The target is a non-heme iron oxygenase ferredoxin subunit from Betaproteobacteria.

Target sequence: MNTNWTDLMPLTDSFEGEVVRVELANKNLAIYQINGKVYCTDNQCTHGNALLSDGVIDGYEIECPFHQGRFDIRDGRVMCDPAEKALKSYPILIKEDRIWVDLN

Starting nanobody (both chains numbered sequentially): QVQLQESGGGLVQAGGSLRLSCAASGSISNFYLVGWYRQAPGKEREQVAGILSSGRTLYADSVKGRFTISRDNDTVYLQMNSLKPEDTAVYYCAAEEGWISNIPDYIDYWGQGTQVTVSS

Backbone model:
């Protein structure tokens, strides 16, 4: 399971129950932490022109700030209207107090 | 390579207390998870308590309020109060170096185990 891991950030920059935006050259990512586990999706809401990093985490769901569509942070699937298209999710590695992502 | 060594197990009457210690032969300060598992005869090994690298602690429901996990650098402790006969098990120190989303957790290092026996 060792693929191309991209080093994102120190684990200390992600907090329980919060979502953080990480911007790479051609990607805008949302990084979530729940129960000491870290998950990653695209940051652009699929329903509207809003960023999930401005939204609210509730359990394993992220609520988009614009129309309150909800997605599961673990796999990006749609949880309620008005969202219709899933978010792309990315595998995360936590190791050596750092967060790494697989963008492939 | 890290070696884990438990101590502090033994025989105790119900209602009593024990304190387990786990010394690591190397640094485990930045490991994703350090903690304690237990296995009673005929049962599967189960997580009892853990400390994540974030500082967050985890407890099995059966021990909440009675057990307290703590650490001092590369030594991990489990304070066990109000012990019950059902807490009788071999207790293992455990360390998980990293965690990957979407695959099952994996413990990288185990101690040899220390027996805890709680008599009624």
């Amino acid at each position: 399971m060792n693929t191309n891991w991209t080093d994102l950030m120190p684990l200390t920059d992600s907090f329980e129950g919060e979502v953080v935006r990480v911007e790479l050259a051609n990607k805008n990512l949302a990084i979530y932490q729940i129960n000491g586990k870290v998950y990653c999706t695209d940051n652009q809401c699929t329903h509207g022109n809003a960023l999930l990093s401005d939204g609210v985490i509730d359990g394993y769901e992220i609520e988009c700030p614009f129309h309150q569509g909800r997605f599961d942070i673990r796999d990006g699937r749609v949880m309620c209207d008005p969202a219709e298209k899933a978010l792309k999710s990315y595998p995360i590695l936590i190791k050596e107090d750092r967060i790494w992502v697989d963008l492939n | 390579q890290v070696q884990l060594q438990e101590s502090g197990g033994g025989l105790v009457q119900a209602g009593g207390s024990l304190r387990l210690s786990c010394a690591a032969s190397g640094s485990i300060s930045n490991f994703y998870l350090v903690g304690w598992y237990r296995q009673a005869p005929g049962k599967e090994r189960e997580q009892v308590a853990g400390i994540l690298s974030s500082g967050r602690t985890l407890y099995a429901d059966s021990v909440k309020g009675r057990f307290t996990i703590s650490r001092d650098n590369d030594t991990v402790y489990l304070q066990m109060n109000s012990l019950k006969p059902e807490d009788t098990a071999v207790y293992y120190c455990a360390a998980e170096e990293g965690w990957i989303s979407n695959i099952p957790d994996y413990i990288d290092y185990w101690g040899q185990g220390t027996q805890v026996t709680v008599s009624s």

Every structure and binding outcome here is computed rather than measured.

## Trial 1: Y32W and E97N

The Y32W/E97N variant shows much poorer predicted binding than its parent, the starting nanobody. In CDR1, Tyr32 hydrogen-bonds to the target's Gly36 backbone and rests against Ile94; tryptophan keeps Ile94 and reaches Lys37 but loses that bond. In CDR3, Asn97 only grazes the target's Lys95, which Glu97 lay against. Binder Arg56 also loses its salt bridge to target Glu16, so several losses may contribute.

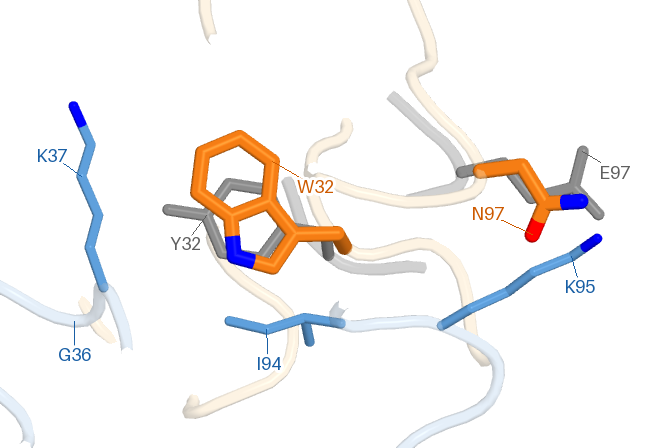
Y32W and E97N near target Gly36, Lys37, Ile94 and Lys95, with old side chains gray, new ones orange and target residues blue. Each close-up shows one of several predicted models, with close polar atoms joined by dashes; the text follows the consensus of the predictions, so the two can differ.

## Trial 2: L58N

L58N is predicted to bind more tightly and becomes the parent. Neither leucine nor asparagine at this CDR2 position makes lasting contact with the target, so the contacts don't explain the gain.

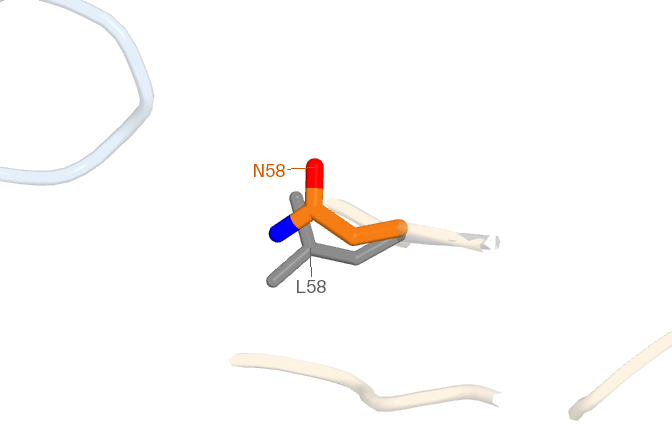
L58N, with no target residue close enough to draw.

## Trial 3: L52Y and E97L

Together, L52Y and E97L sharply decrease predicted affinity, leaving no reliable model of the complex. The parent's Leu52 (CDR2) sits against target Gly36, and its Glu97 against Lys95. Tyrosine may crowd the first site, or leucine may suit the lysine's surroundings poorly.

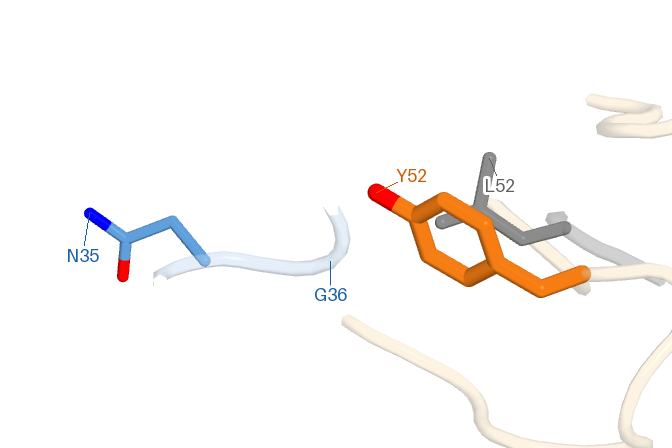
L52Y near target Asn35 and Gly36.

## Trial 4: L52D and R56Q

The L52D/R56Q variant shows far poorer predicted binding, with its placement uncertain. Aspartate puts a charge where leucine covered target Gly36. Glutamine cannot reproduce the salt bridge to target Glu16 made by CDR2's Arg56, which also hydrogen-bonds to Asn35. This pairing cannot separate their effects.

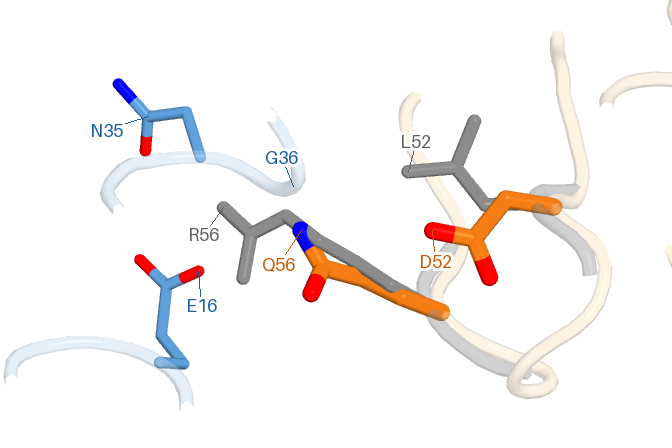
R56Q and L52D laid onto the parent's pose, near target Glu16, Asn35 and Gly36.

## Trial 5: N30D and I103F

N30D with I103F is expected to bind much more loosely than the parent. Asn30 (CDR1) lies against target Glu96, and aspartate loses that contact, plausibly through charge repulsion. Phe103 (CDR3) newly reaches target Met1, and Tyr32 picks up Lys37. However, binder Ser53 loses its hydrogen bond to target Asp97, and binder Glu97 leaves Lys95.

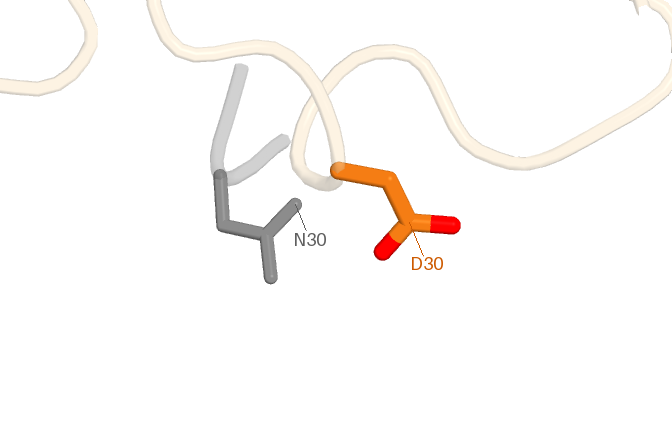
N30D with the parent laid onto the new pose, and no target residue close enough to draw.

## Trial 6: Y32H and I100L

Combining Y32H and I100L greatly decreases predicted affinity, and no dependable pose emerges. Histidine is probably too short to replace Tyr32's bond to target Gly36. Ile100 (CDR3) nestles against target Trp5 and Leu93, where leucine would be just as hydrophobic but differently branched. Either change could be responsible.

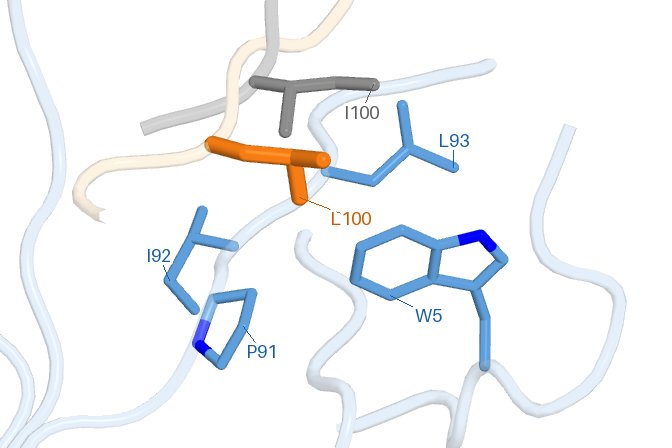
I100L near target Trp5, Pro91, Ile92 and Leu93.

## Trial 7: N102Y

The N102Y variant shows poorer predicted binding. Tyrosine in this CDR3 position keeps asparagine's contact with target Pro91 and adds Trp5, while binder Asp105 gains a salt bridge to Lys37. These added contacts don't account for the decline.

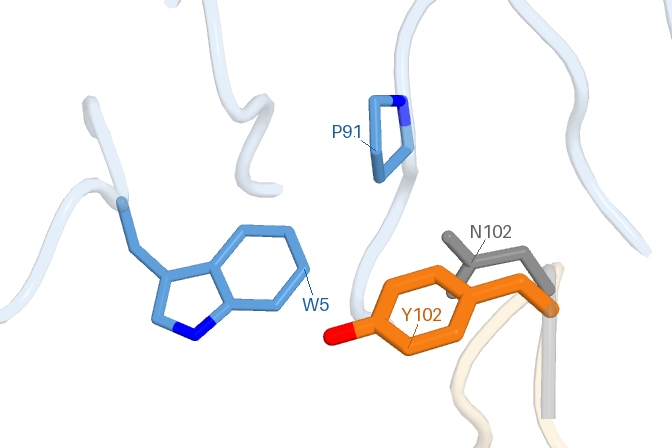
N102Y near target Trp5 and Pro91.

## Trial 8: W99Y

W99Y is predicted to bind far more loosely, and the model cannot place it reliably. Trp99 (CDR3) lies across target Lys37, Val38, Tyr39 and Ile94, and its backbone hydrogen-bonds to that of Ile94. Tyrosine is still aromatic, but its smaller, more polar side chain likely cannot cover this patch as the indole does.

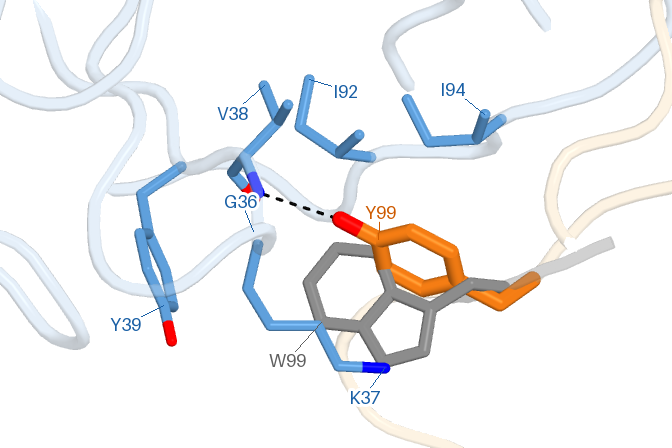
W99Y near target Gly36, Lys37, Val38, Tyr39, Ile92 and Ile94.

## Trial 9: L33E and G98E

Together, L33E and G98E increase predicted affinity, and both are carried forward. Gly98 (CDR3) only brushes the target, whereas Glu98 lies along Leu93 and Lys95 and forms a salt bridge with the lysine, which binder Glu97 stops touching. Position 33 (CDR1) has no lasting contact either way. The bridge is a plausible cause, though G98E is not tested alone.

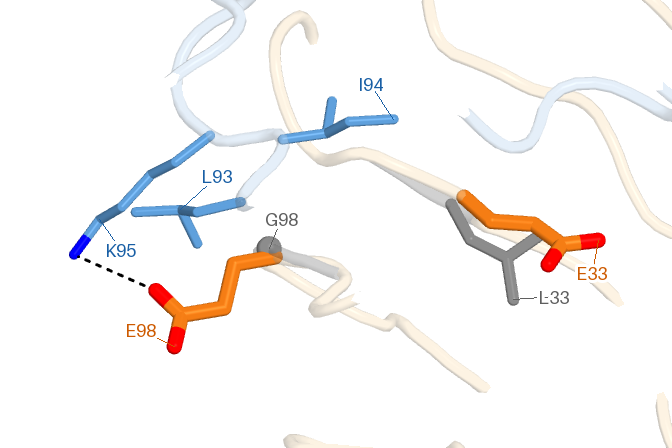
G98E and L33E, with target Leu93, Ile94 and Lys95.

## Trial 10: L52R and E98L

The L52R/E98L variant shows poorer predicted binding. Leu98 still touches target Leu93 and Lys95 but cannot form the salt bridge. Arg52 hydrogen-bonds to the backbone of target Gly36, which leucine merely touched, while binder Tyr32 loses its own bond there. Either the missing charge pair or the swapped bond could matter.

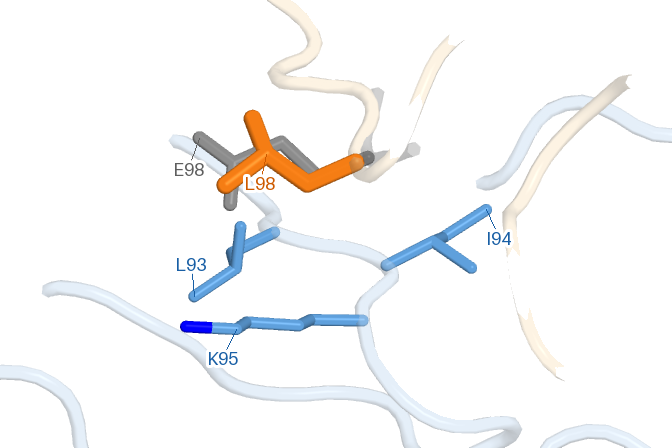
E98L near target Leu93, Ile94 and Lys95.

## Trial 11: Y32K

Y32K is modelled as a much looser binder, with no trustworthy pose. This change isolates the binder's tyrosine. Lysine can donate hydrogen bonds, but it lacks the rigid ring that seems to hold a donor at target Gly36 while covering Ile94.

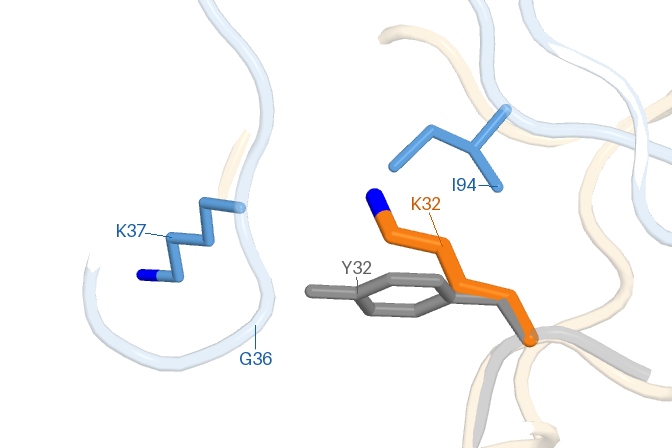
Y32K laid onto the parent's pose, near target Gly36, Lys37 and Ile94.

## Trial 12: R56I

R56I does not appreciably alter predicted affinity, and the parent stays. Isoleucine gives up the salt bridge to target Glu16 and the hydrogen bond to Asn35, and only skims Glu16, Gln33 and Gly36. Those polar contacts appear dispensable, which casts suspicion on L52D in trial 4, although glutamine could behave differently from isoleucine.

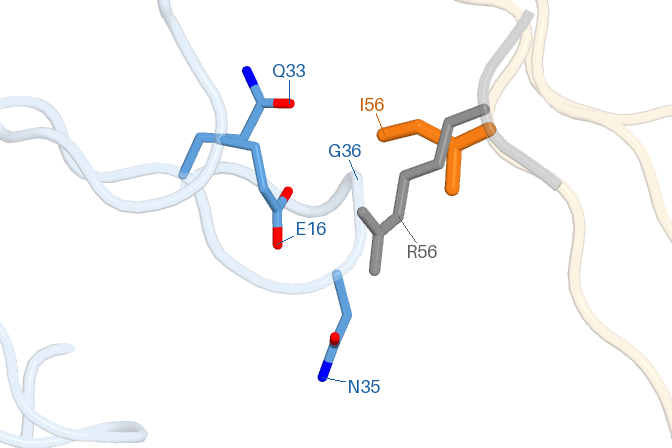
R56I near target Glu16, Gln33, Asn35 and Gly36.

## Trial 13: D105E

The D105E variant shows essentially unchanged predicted binding and is not kept. Asp105 (CDR3) has no stable contact, while the longer glutamate forms a salt bridge with target Lys37. The costs of shedding water and immobilizing flexible side chains may cancel the attraction.

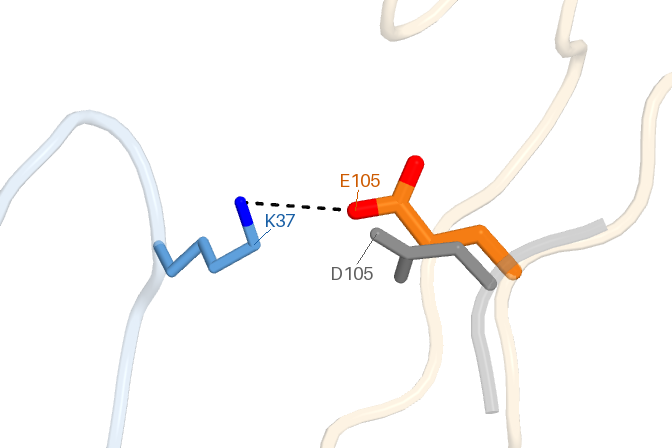
D105E near target Lys37.

## Trial 14: S101G

S101G is expected to bind far more loosely, and its pose is unresolved. Ser101 (CDR3) sits against target Tyr39 and Ile92, bonding to the Ile92 backbone through both its own backbone and its hydroxyl. Glycine removes the hydroxyl and may make the loop too flexible to hold the backbone pairing.

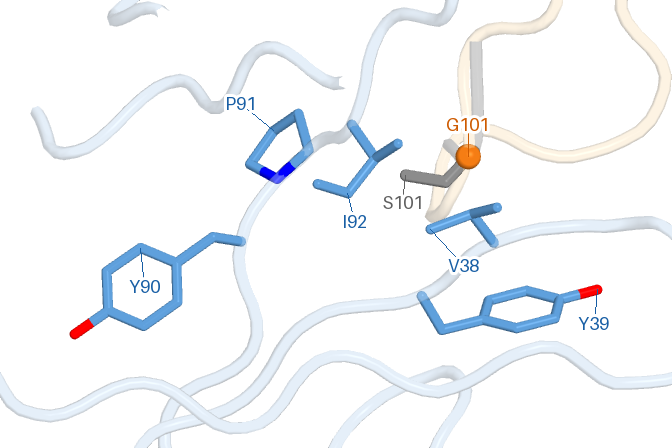
S101G near target Val38, Tyr39, Tyr90, Pro91 and Ile92.

## Trial 15: Y32E and I100L

Pairing Y32E with I100L steeply decreases predicted affinity, leaving no credible pose. Charged glutamate cannot donate tyrosine's hydrogen bond to target Gly36, and leucine reshapes the side chain facing Trp5 and Leu93. Since I100L again accompanies the loss of Tyr32, its own effect remains unknown.

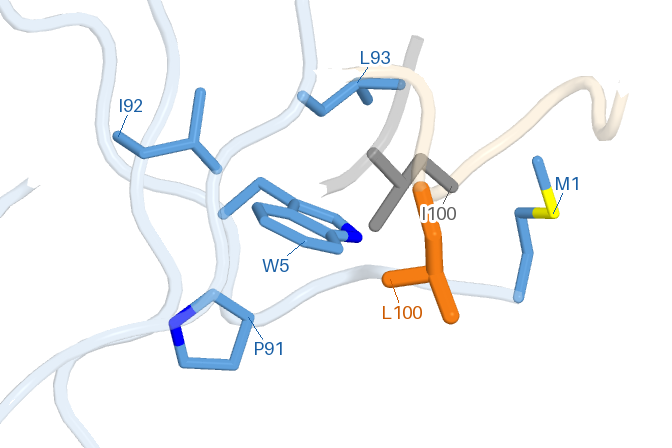
I100L near target Met1, Trp5, Pro91, Ile92 and Leu93.

## Trial 16: I103A and D105P

The I103A/D105P variant shows better predicted binding and becomes the parent. Neither CDR3 position consistently touches the target before or after, so the contacts offer no explanation. Proline might stiffen the loop in a useful shape, but neither change is isolated.

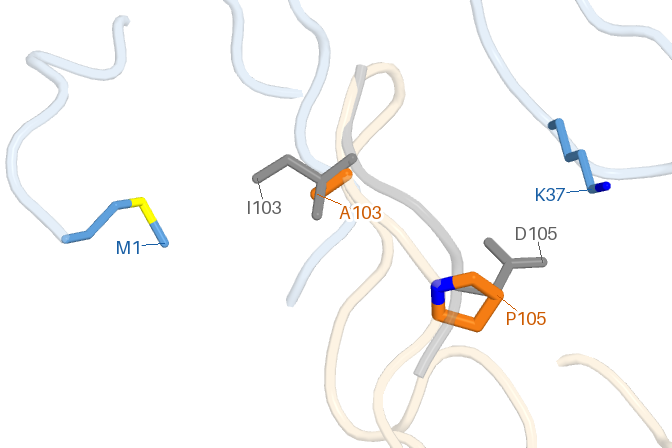
D105P and I103A, with target Met1 and Lys37.

## Trial 17: N30R and I100G

N30R with I100G is predicted to bind much more loosely, and the complex cannot be modelled with confidence. Arginine could in principle pair with target Glu96, which Asn30 touches, but glycine removes the whole side chain lying against Trp5 and Leu93. That hydrophobic loss is a likely cause, though not a proven one.

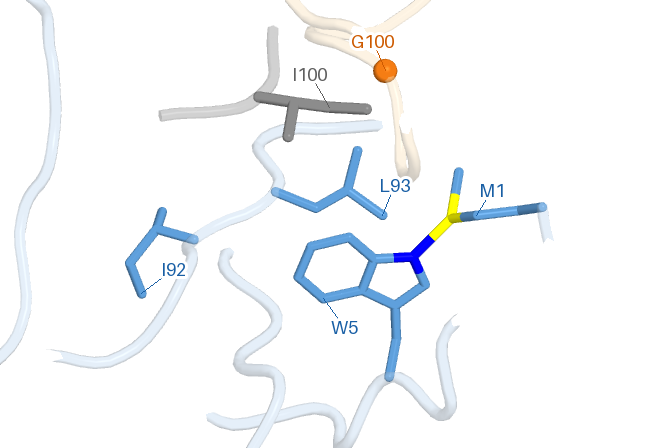
I100G laid onto the parent's pose, near target Met1, Trp5, Ile92 and Leu93.

## The resulting design

The best design comes from trial 16 and carries L33E, L58N, G98E, I103A and D105P. It is predicted to bind far better than the start, with a confidently modelled interface.

Final sequence: QVQLQESGGGLVQAGGSLRLSCAASGSISNFYEVGWYRQAPGKEREQVAGILSSGRTNYADSVKGRFTISRDNDTVYLQMNSLKPEDTAVYYCAAEEEWISNAPPYIDYWGQGTQVTVSS

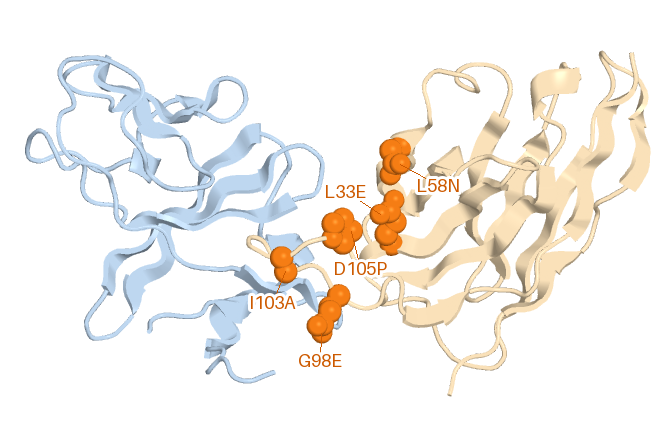
The final complex, with the target pale blue, the binder pale orange and side chains that differ from the start as orange spheres.

## What this target wants

The predictions favor a CDR3 whose backbone pairs with the target strand at Ile92 and Ile94. They favor a broad indole at binder position 99, a small hydroxyl side chain at 101 and, in CDR1, tyrosine at 32 to reach target Gly36 and Ile94. Single substitutions at each are predicted to be very costly.

Evidence from paired changes supports keeping the binder's hydrophobic Ile100 against Trp5 and Leu93, Leu52 against Gly36, neutral Asn30 beside Glu96, and Glu98 opposite Lys95. Asn58, Glu33, Ala103 and Pro105 belong to the improved variants despite making no lasting contact.

The predictions argue against shrinking the core CDR3 side chains, replacing Tyr32 or putting tyrosine at 102. They also give little reason to chase every salt bridge, since losing the one to target Glu16 or gaining one to Lys37 can leave predicted binding about the same.